Designing a minibinder for an immunoglobulin domain-containing protein from Archelosauria

Target sequence (possibly one domain of the protein): MGPTPAFLVLLGAMWTCLLSAAPQAFPAPSISLIPSGSIIPGTNMIIRCWADLSGMRFLLYKVGVLDALRHVEPAGNKGEFPITNARQEDSGNYTCRYQTLDEPPKWSYHSNPVELVVKGIPSEIPTCQAKSSQHQPSP

Starting binder sequence: QLLRQFSAEELRRMDSAELRRIFYEPLGDPDGARFDEVFERFLEAALRSGAPVDRQDFIWFYEAAQ

In silico complex, binder last:
């Protein structure tokens, strides 16, 4: 089998990545939802990103969207991203990463994703309508 | 497996055939024309963003485009 440049190049690139001990980026941050678990629409919550380094800008991403949704300037070792009045459209997977303030910046890996679930509103909204459905004469 | 990140500068220098092999050869090729279309959009977005990207970013971008 003669040399197949494309195949050999790809194998070499994969082996080079596997053999490289030096990381290409800063370590991934941790990510958390506050509160954790699923939430109802209208809830206020925070996505928190955290690293062991200080002085970094944190960026928030929604999985599938390459542009950062938001960023926060350095404030200790964490970045917090409030979501106020959460809507069902806010549901999805989120990641974060951080960068130095250099030009050009140096970057961390993305965090593991966390899933935000904002519960759907039933087709009939369970409100104080229960009072009217009982429609009992008040004693 | 550690994923290699590619900076916007690296993406600009790399040949498009090499980029396609790196980003979606490991995924197989269930629909080559669809991958090519979505990859062109992915590459444009990555260059516009200026932030580094990896194969996982493309996988998620592709899934979101479905």
């Amino acid at each position: 089998m003669g040399p197949t440049p494309a195949f050999l190049v790809l194998l070499g690139a994969m082996w080079t990545c596997l053999l490289s001990a030096a990381p290409q980026a800063f370590p991934a941050p941790s990510i958390s939802l506050i509160p954790s678990g699923s939430i109802i629409p209208g809830t206020n919550m925070i996505i928190r990103c955290w690293a062991d380094l200080s002085g970094m800008r944190f960026l928030l991403y929604k999985v599938g969207v390459l542009d950062a949704l938001r960023h926060v300037e350095p404030a200790g070792n964490k970045g917090e991203f409030p979501i106020t009045n959460a809507r069902q459209e806010d549901s999805g997977n989120y990641t974060c990463r951080y960068q130095t303030l250099d030009e050009p910046p140096k970057w961390s890996y993305h965090s593991n994703p966390v899933e935000l679930v904002v519960k759907g509103i039933p087709s009939e909204i369970p409100t104080c309508q229960a009072k009217s459905s009982q429609h009992q004469p008040s004693p | 497996q550690l994923l290699r990140q590619f900076s916007a500068e690296e993406l600009r220098r790399m040949d498009s055939a090499e980029l396609r092999r790196i980003f979606y050869e490991p995924l197989g090729d269930p629909d080559g024309a669809r991958f090519d279309e979505v990859f062109e959009r992915f590459l444009e977005a990555a260059l516009r963003s200026g932030a580094p990207v990896d194969r996982q970013d493309f996988i998620w971008f592709y899934e979101a485009a479905q």

All structures and changes in binding described here were predicted by computation, and none was checked by experiment.

1. The first candidate carried A51W, W60V and F61D, and its predicted affinity was far lower than that of the starting design, the first parent sequence. Binder A51 had rested against target W107, W60 against target V63, T95 and P113, and F61 against target L66. No reliable pose emerged. Shrinking one aromatic side chain and replacing another with a charge probably weakened the hydrophobic contact, although the three effects could not be separated.

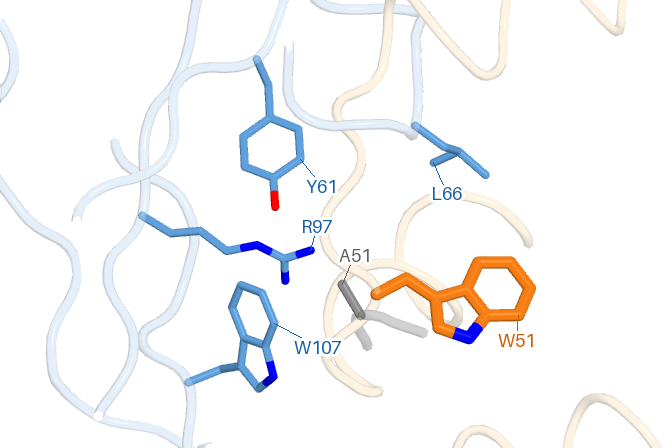
A51W overlaid on the parent pose near target L66, R97 and W107, with the old side chain gray, the new one orange and target residues blue. Here and below, any dashes link polar atoms that lie close in one sampled model; only those that persist from model to model count as bonds in the text.

2. With Q5R and R21E, the modelled interface deteriorated sharply. Binder Q5 had lain against target Y109. Arginine kept that contact and added a hydrogen bond to the backbone of target Q24, but the binder shifted. Position 21, in helix 2, made no lasting contact before or after, so the contacts alone did not explain the loss.

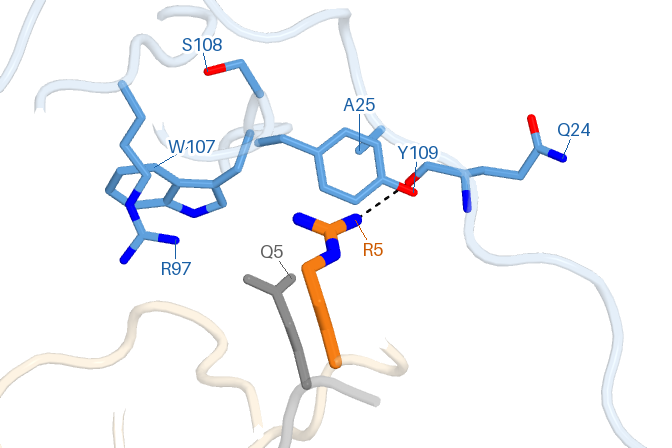
Q5R with target Q24, S108 and Y109.

3. R4A and P52R made the binder much less likely to bind, by the model, and left its position uncertain. Binder R4 had leaned on target Q24. P52, in a binder loop, had touched target R97 and W107 and formed a backbone hydrogen bond with R97. Arginine there may have loosened the loop while bringing like charges together.

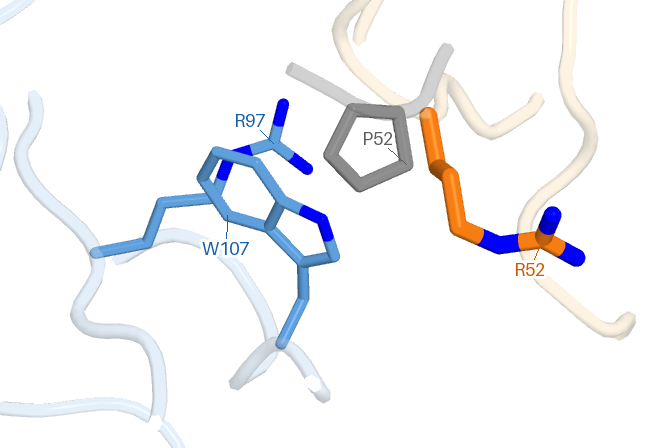
P52R beside target R97 and W107.

4. The pair R4L and F61I gave much lower predicted affinity, with no dependable pose. Leucine removed the long polar side chain beside target Q24. Isoleucine kept position 61 in helix 4 hydrophobic, but may not have covered target L66 as the flat ring had.

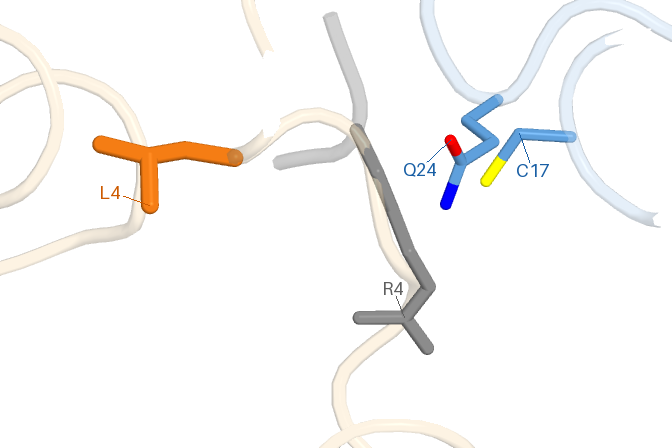
R4L overlaid on the parent pose near target C17 and Q24.

5. L3H, S49K and P52Y together caused a large deterioration in the modelled interface, and the binder could not be placed reliably. Binder L3 had only grazed target Y109, and S49 had grazed target L66 and D67. Proline had the most substantial contacts of the three, so its loss was a plausible cause.

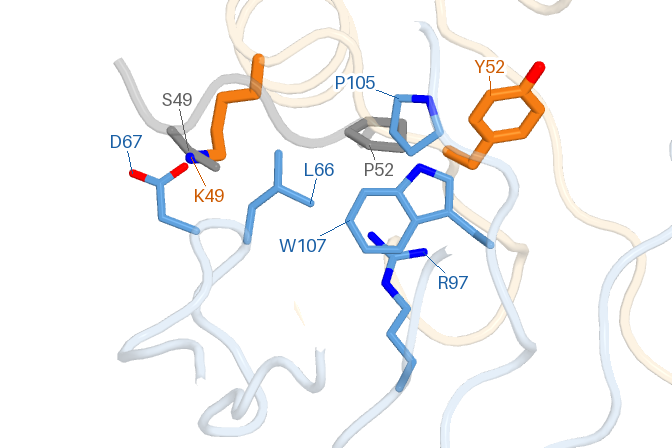
P52Y and S49K with target L66, D67, R97 and W107.

6. For Q5W, A46V and P52M, predicted affinity fell a long way. Binder Q5 had met target Y109, A46 in helix 3 had brushed target L66, and P52 had sat against target R97 and W107. All three replacements were larger and hydrophobic, yet no clear pose formed, suggesting that added nonpolar surface was not enough.

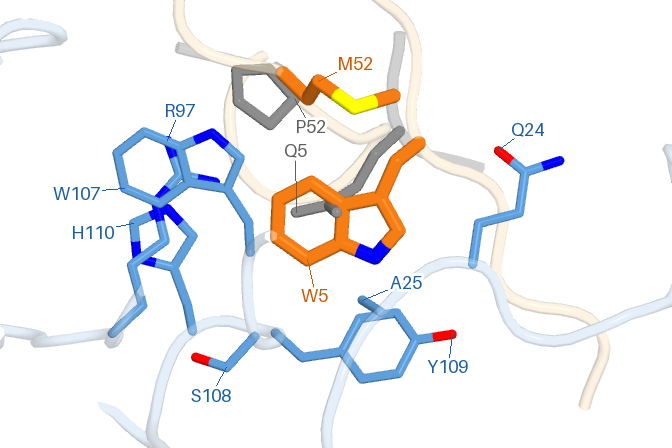
Q5W and P52M with target Q24, R97, W107 and Y109.

7. A candidate with L2R, E25D and P52I was far less likely to bind, by the model, and had no settled pose. Arginine replaced a leucine that had lain on target Y109, while binder E25 had made no persistent contact. Isoleucine is nonpolar like proline, but lacks the ring that restrains the backbone and may have shaped the loop near target R97.

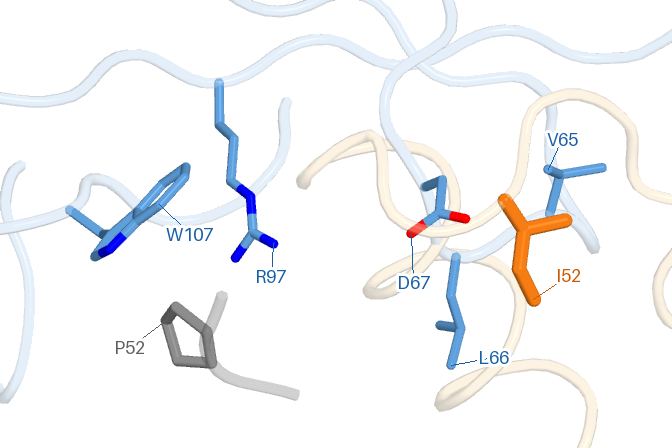
P52I overlaid on the parent pose near target R97 and W107.

8. After R4K and V53A, the modelled interface was much poorer. Lysine lost the contact that binder R4 had made with target Q24, alanine lost the light touch of V53 on target L66, and the binder moved. Positive charge alone was apparently not what position 4 supplied.

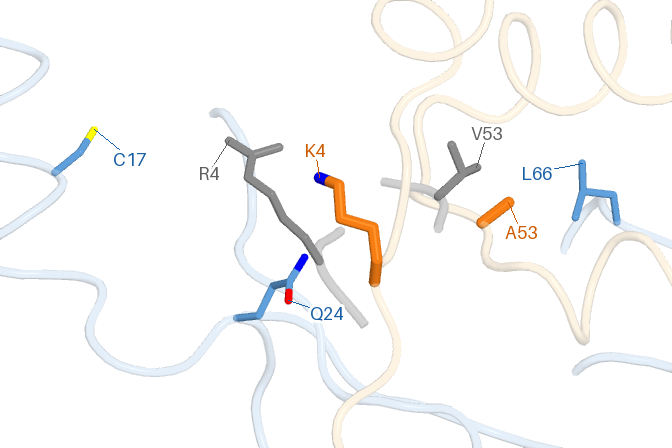
R4K and V53A with target C17, Q24 and L66.

9. L3S, R4Y and D57L gave far higher predicted affinity, and this candidate became the parent sequence. Binder S3 settled against target Y109, which leucine had only grazed, and Y4 kept the contact with target Q24. L57 in helix 4 retained target L66 and also reached H110. The unchanged binder Q5 gained a backbone hydrogen bond with target Q24 and a hydrogen bond to the backbone of target S108. A smaller residue beside a flat ring may have seated the N-terminal loop better, but no single mutation could be credited.

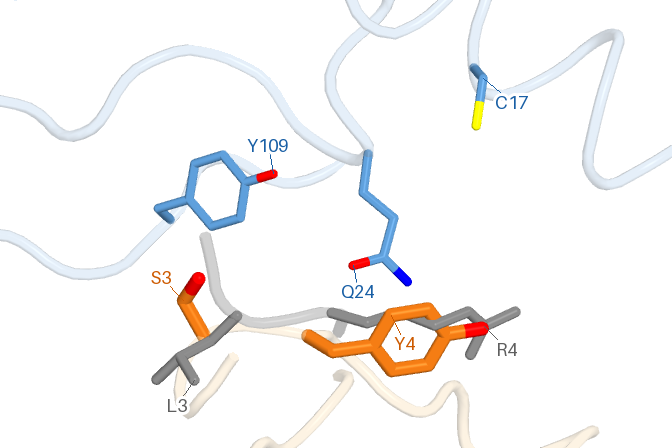
R4Y and L3S with target C17, Q24 and Y109.

10. When A45R and R48N were added, the modelled interface deteriorated greatly and no credible pose remained. In helix 3 of the new parent sequence, A45 had rested on target L66 and R48 had formed a salt bridge with target D67. Neutral asparagine could not supply that charge pairing, and arginine may have been too large for position 45.

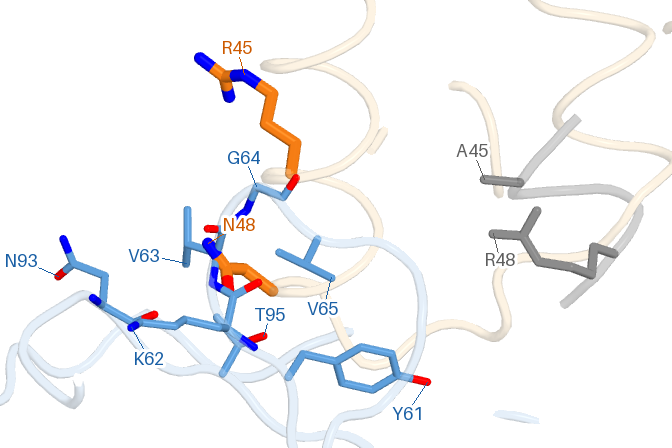
A45R and R48N overlaid on the parent pose near target V63, G64 and V65.

11. The mutations P52L and F61L lowered predicted affinity steeply, leaving the pose unresolved. Binder P52 had provided a backbone hydrogen bond with target R97 and contact with W107, and F61 had covered target L66. Both positions stayed nonpolar, so ring shape may have mattered as well as hydrophobicity.

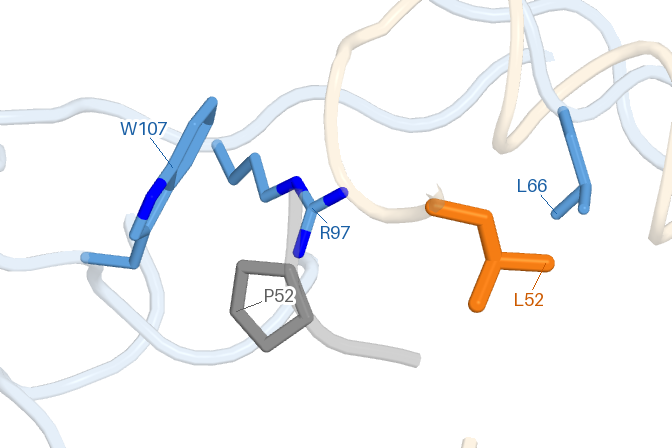
P52L overlaid on the parent pose near target L66, R97 and W107.

12. With Y4R and Q5R, binding became much less likely in the model, which found no trustworthy pose. Binder Y4 had lain on target Q24, while Q5 had touched target Y109 and hydrogen-bonded with Q24 and S108. Two long, charged side chains probably disturbed this closely fitted arrangement.

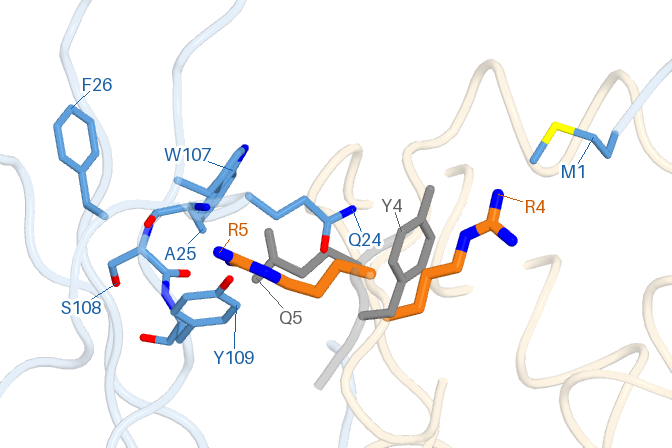
Q5R and Y4R overlaid on the parent pose near target Q24, S108 and Y109.

13. M14A and S49P produced a much worse modelled interface, with the binder's placement in doubt. Binder M14, in a loop, had no regular target contact, and S49 had only skimmed target D67. These contacts explained little, but proline lacks a backbone NH and may have distorted helix 3 beside R48.

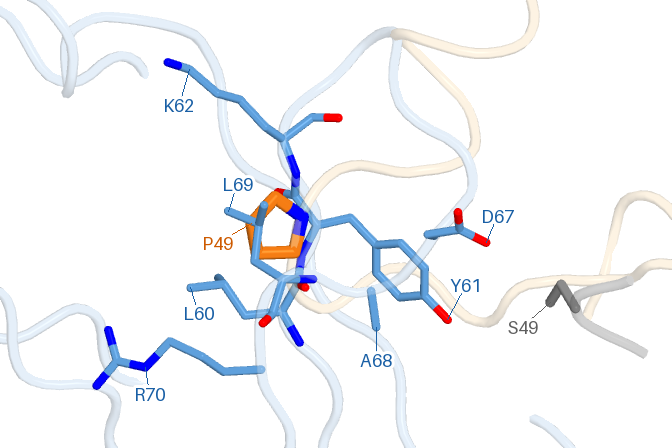
S49P overlaid on the parent pose near target K62, D67 and A68.

14. Combining Y4Q with F42W brought predicted affinity far below that of the parent sequence. No convincing pose was found. Glutamine removed the binder's ring beside target Q24, and tryptophan enlarged the helix 3 ring that had met target L66. Either lost surface or crowding could have been responsible.

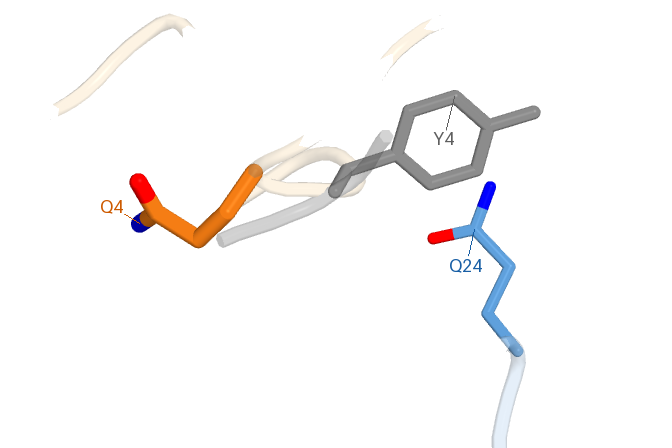
Y4Q overlaid on the parent pose near target Q24.

15. The combination Y4R, A51P and W60F was much less likely to bind, by the model, and yielded no reliable pose. Besides removing the tyrosine at target Q24, it stiffened the binder loop at target W107. Phenylalanine kept position 60 aromatic, but may have been too small to span target V63, T95 and P113.

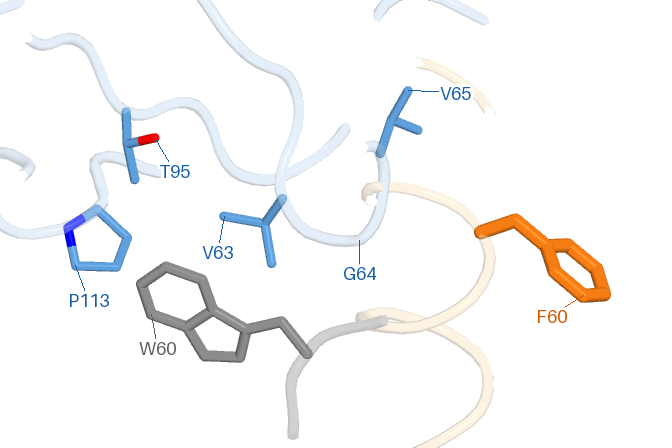
W60F overlaid on the parent pose near target V63, T95 and P113.

16. Under Q5N, A46L and S49E, the modelled interface worsened greatly and the pose became uncertain. Asparagine kept the amide of binder Q5 on a shorter arm, perhaps too short to reach the backbone of target S108. Leucine added bulk where A46 had brushed target L66, and glutamate put a negative charge near the negative target D67.

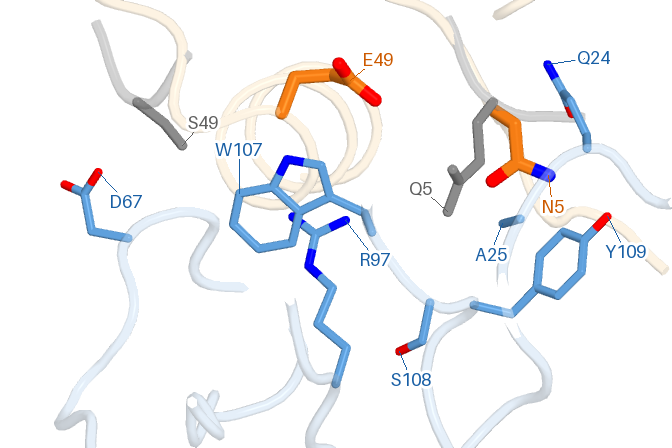
Q5N and S49E overlaid on the parent pose near target Q24, D67 and S108.

17. Y4R with Q5M led to much lower predicted affinity. In a shifted pose, binder R4 left target Q24 and only grazed Y109, while M5 lay against target A25 and Y109 without glutamine's hydrogen bonds. Binder S3 gained a backbone hydrogen bond with target Y109, F61 reached target G64, and A64 moved from target G64 to V63. These new contacts apparently did not make up for those lost.

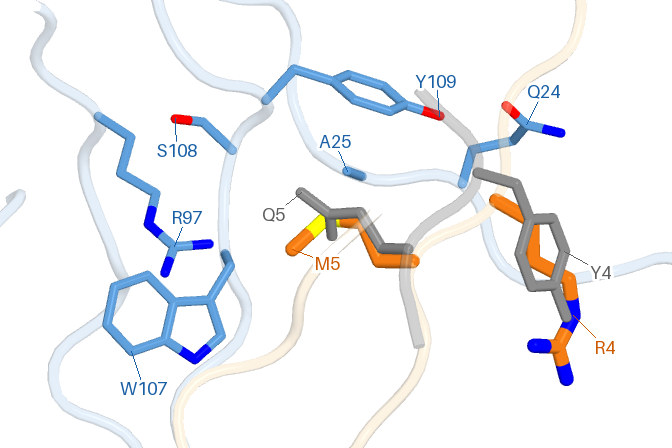
Q5M and Y4R with target Q24, A25, S108 and Y109.

18. With A45P and A51V, the model rated binding far less likely and could not settle on a pose. The two binder alanines had fitted against target L66 and W107, respectively. Proline may have bent helix 3, and branched valine may have crowded the loop contact.

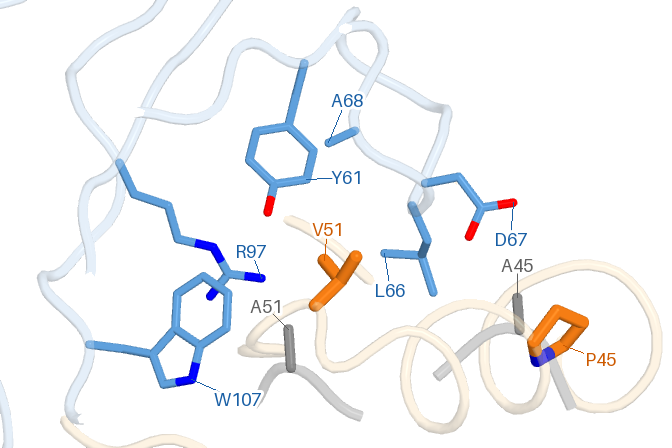
A51V and A45P overlaid on the parent pose near target L66 and W107.

19. M14S and L57E raised predicted affinity, and both were carried forward. Binder position 14 still had no lasting target contact. E57 kept leucine's contacts with target L66 and H110 and added a hydrogen bond to H110, while binder Q5 gained one to target R97. Glutamate probably suited the site because it reaches further than the original aspartate and, unlike leucine, has a tip that accepts hydrogen bonds. Its effect was not isolated from that of M14S.

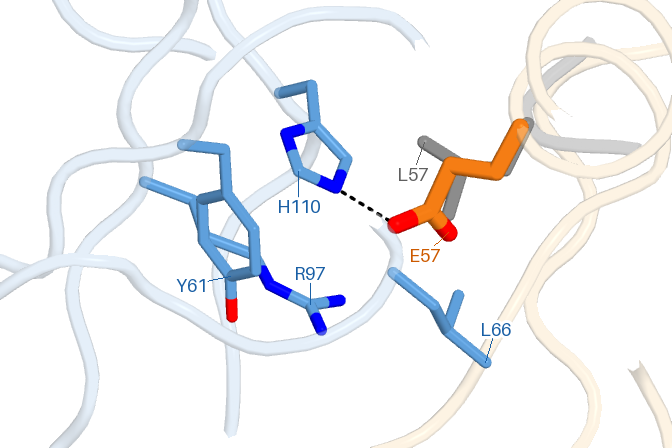
L57E with target L66, R97 and H110.

Candidate 19 was the best design overall, carrying L3S, R4Y, M14S and D57E relative to the start. Its predicted affinity was far higher than that of the starting design, and its interface was modelled with confidence.

Final binder sequence: QLSYQFSAEELRRSDSAELRRIFYEPLGDPDGARFDEVFERFLEAALRSGAPVDRQEFIWFYEAAQ

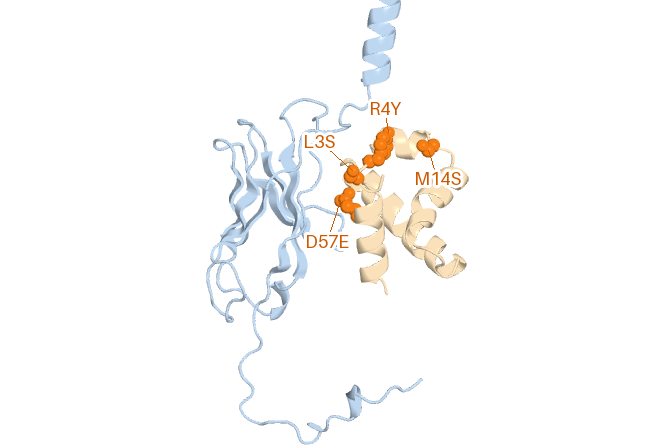
The whole final complex, with the target pale blue, the binder pale orange and side chains that differ from the start as orange spheres.

The predictions favored a hydrophobic surface around the target's loop residue L66, supplied by binder F42, V53 and F61. Nearby, they favored the large ring of binder W60 across target V63, T95 and P113, and small A64 against target G64. Compact binder A51 and P52 met target W107, with the P52 backbone hydrogen-bonded to the strand residue R97.

The polar contacts appeared to need the right reach and charge: binder R48 for target D67, E57 for target H110, and Q5 for target Q24, R97 and S108. In the binder's N-terminal loop, the model favored small S3 against target Y109 and aromatic Y4 against target Q24.

The predictions argued against replacing binder Q5 or P52, shrinking W60 or F61, enlarging the alanines at 45, 46 and 51, removing the charge at 48, or putting proline into helix 3. Because every candidate combined mutations, these preferences were inferred from groups of changes and were not established for any single position.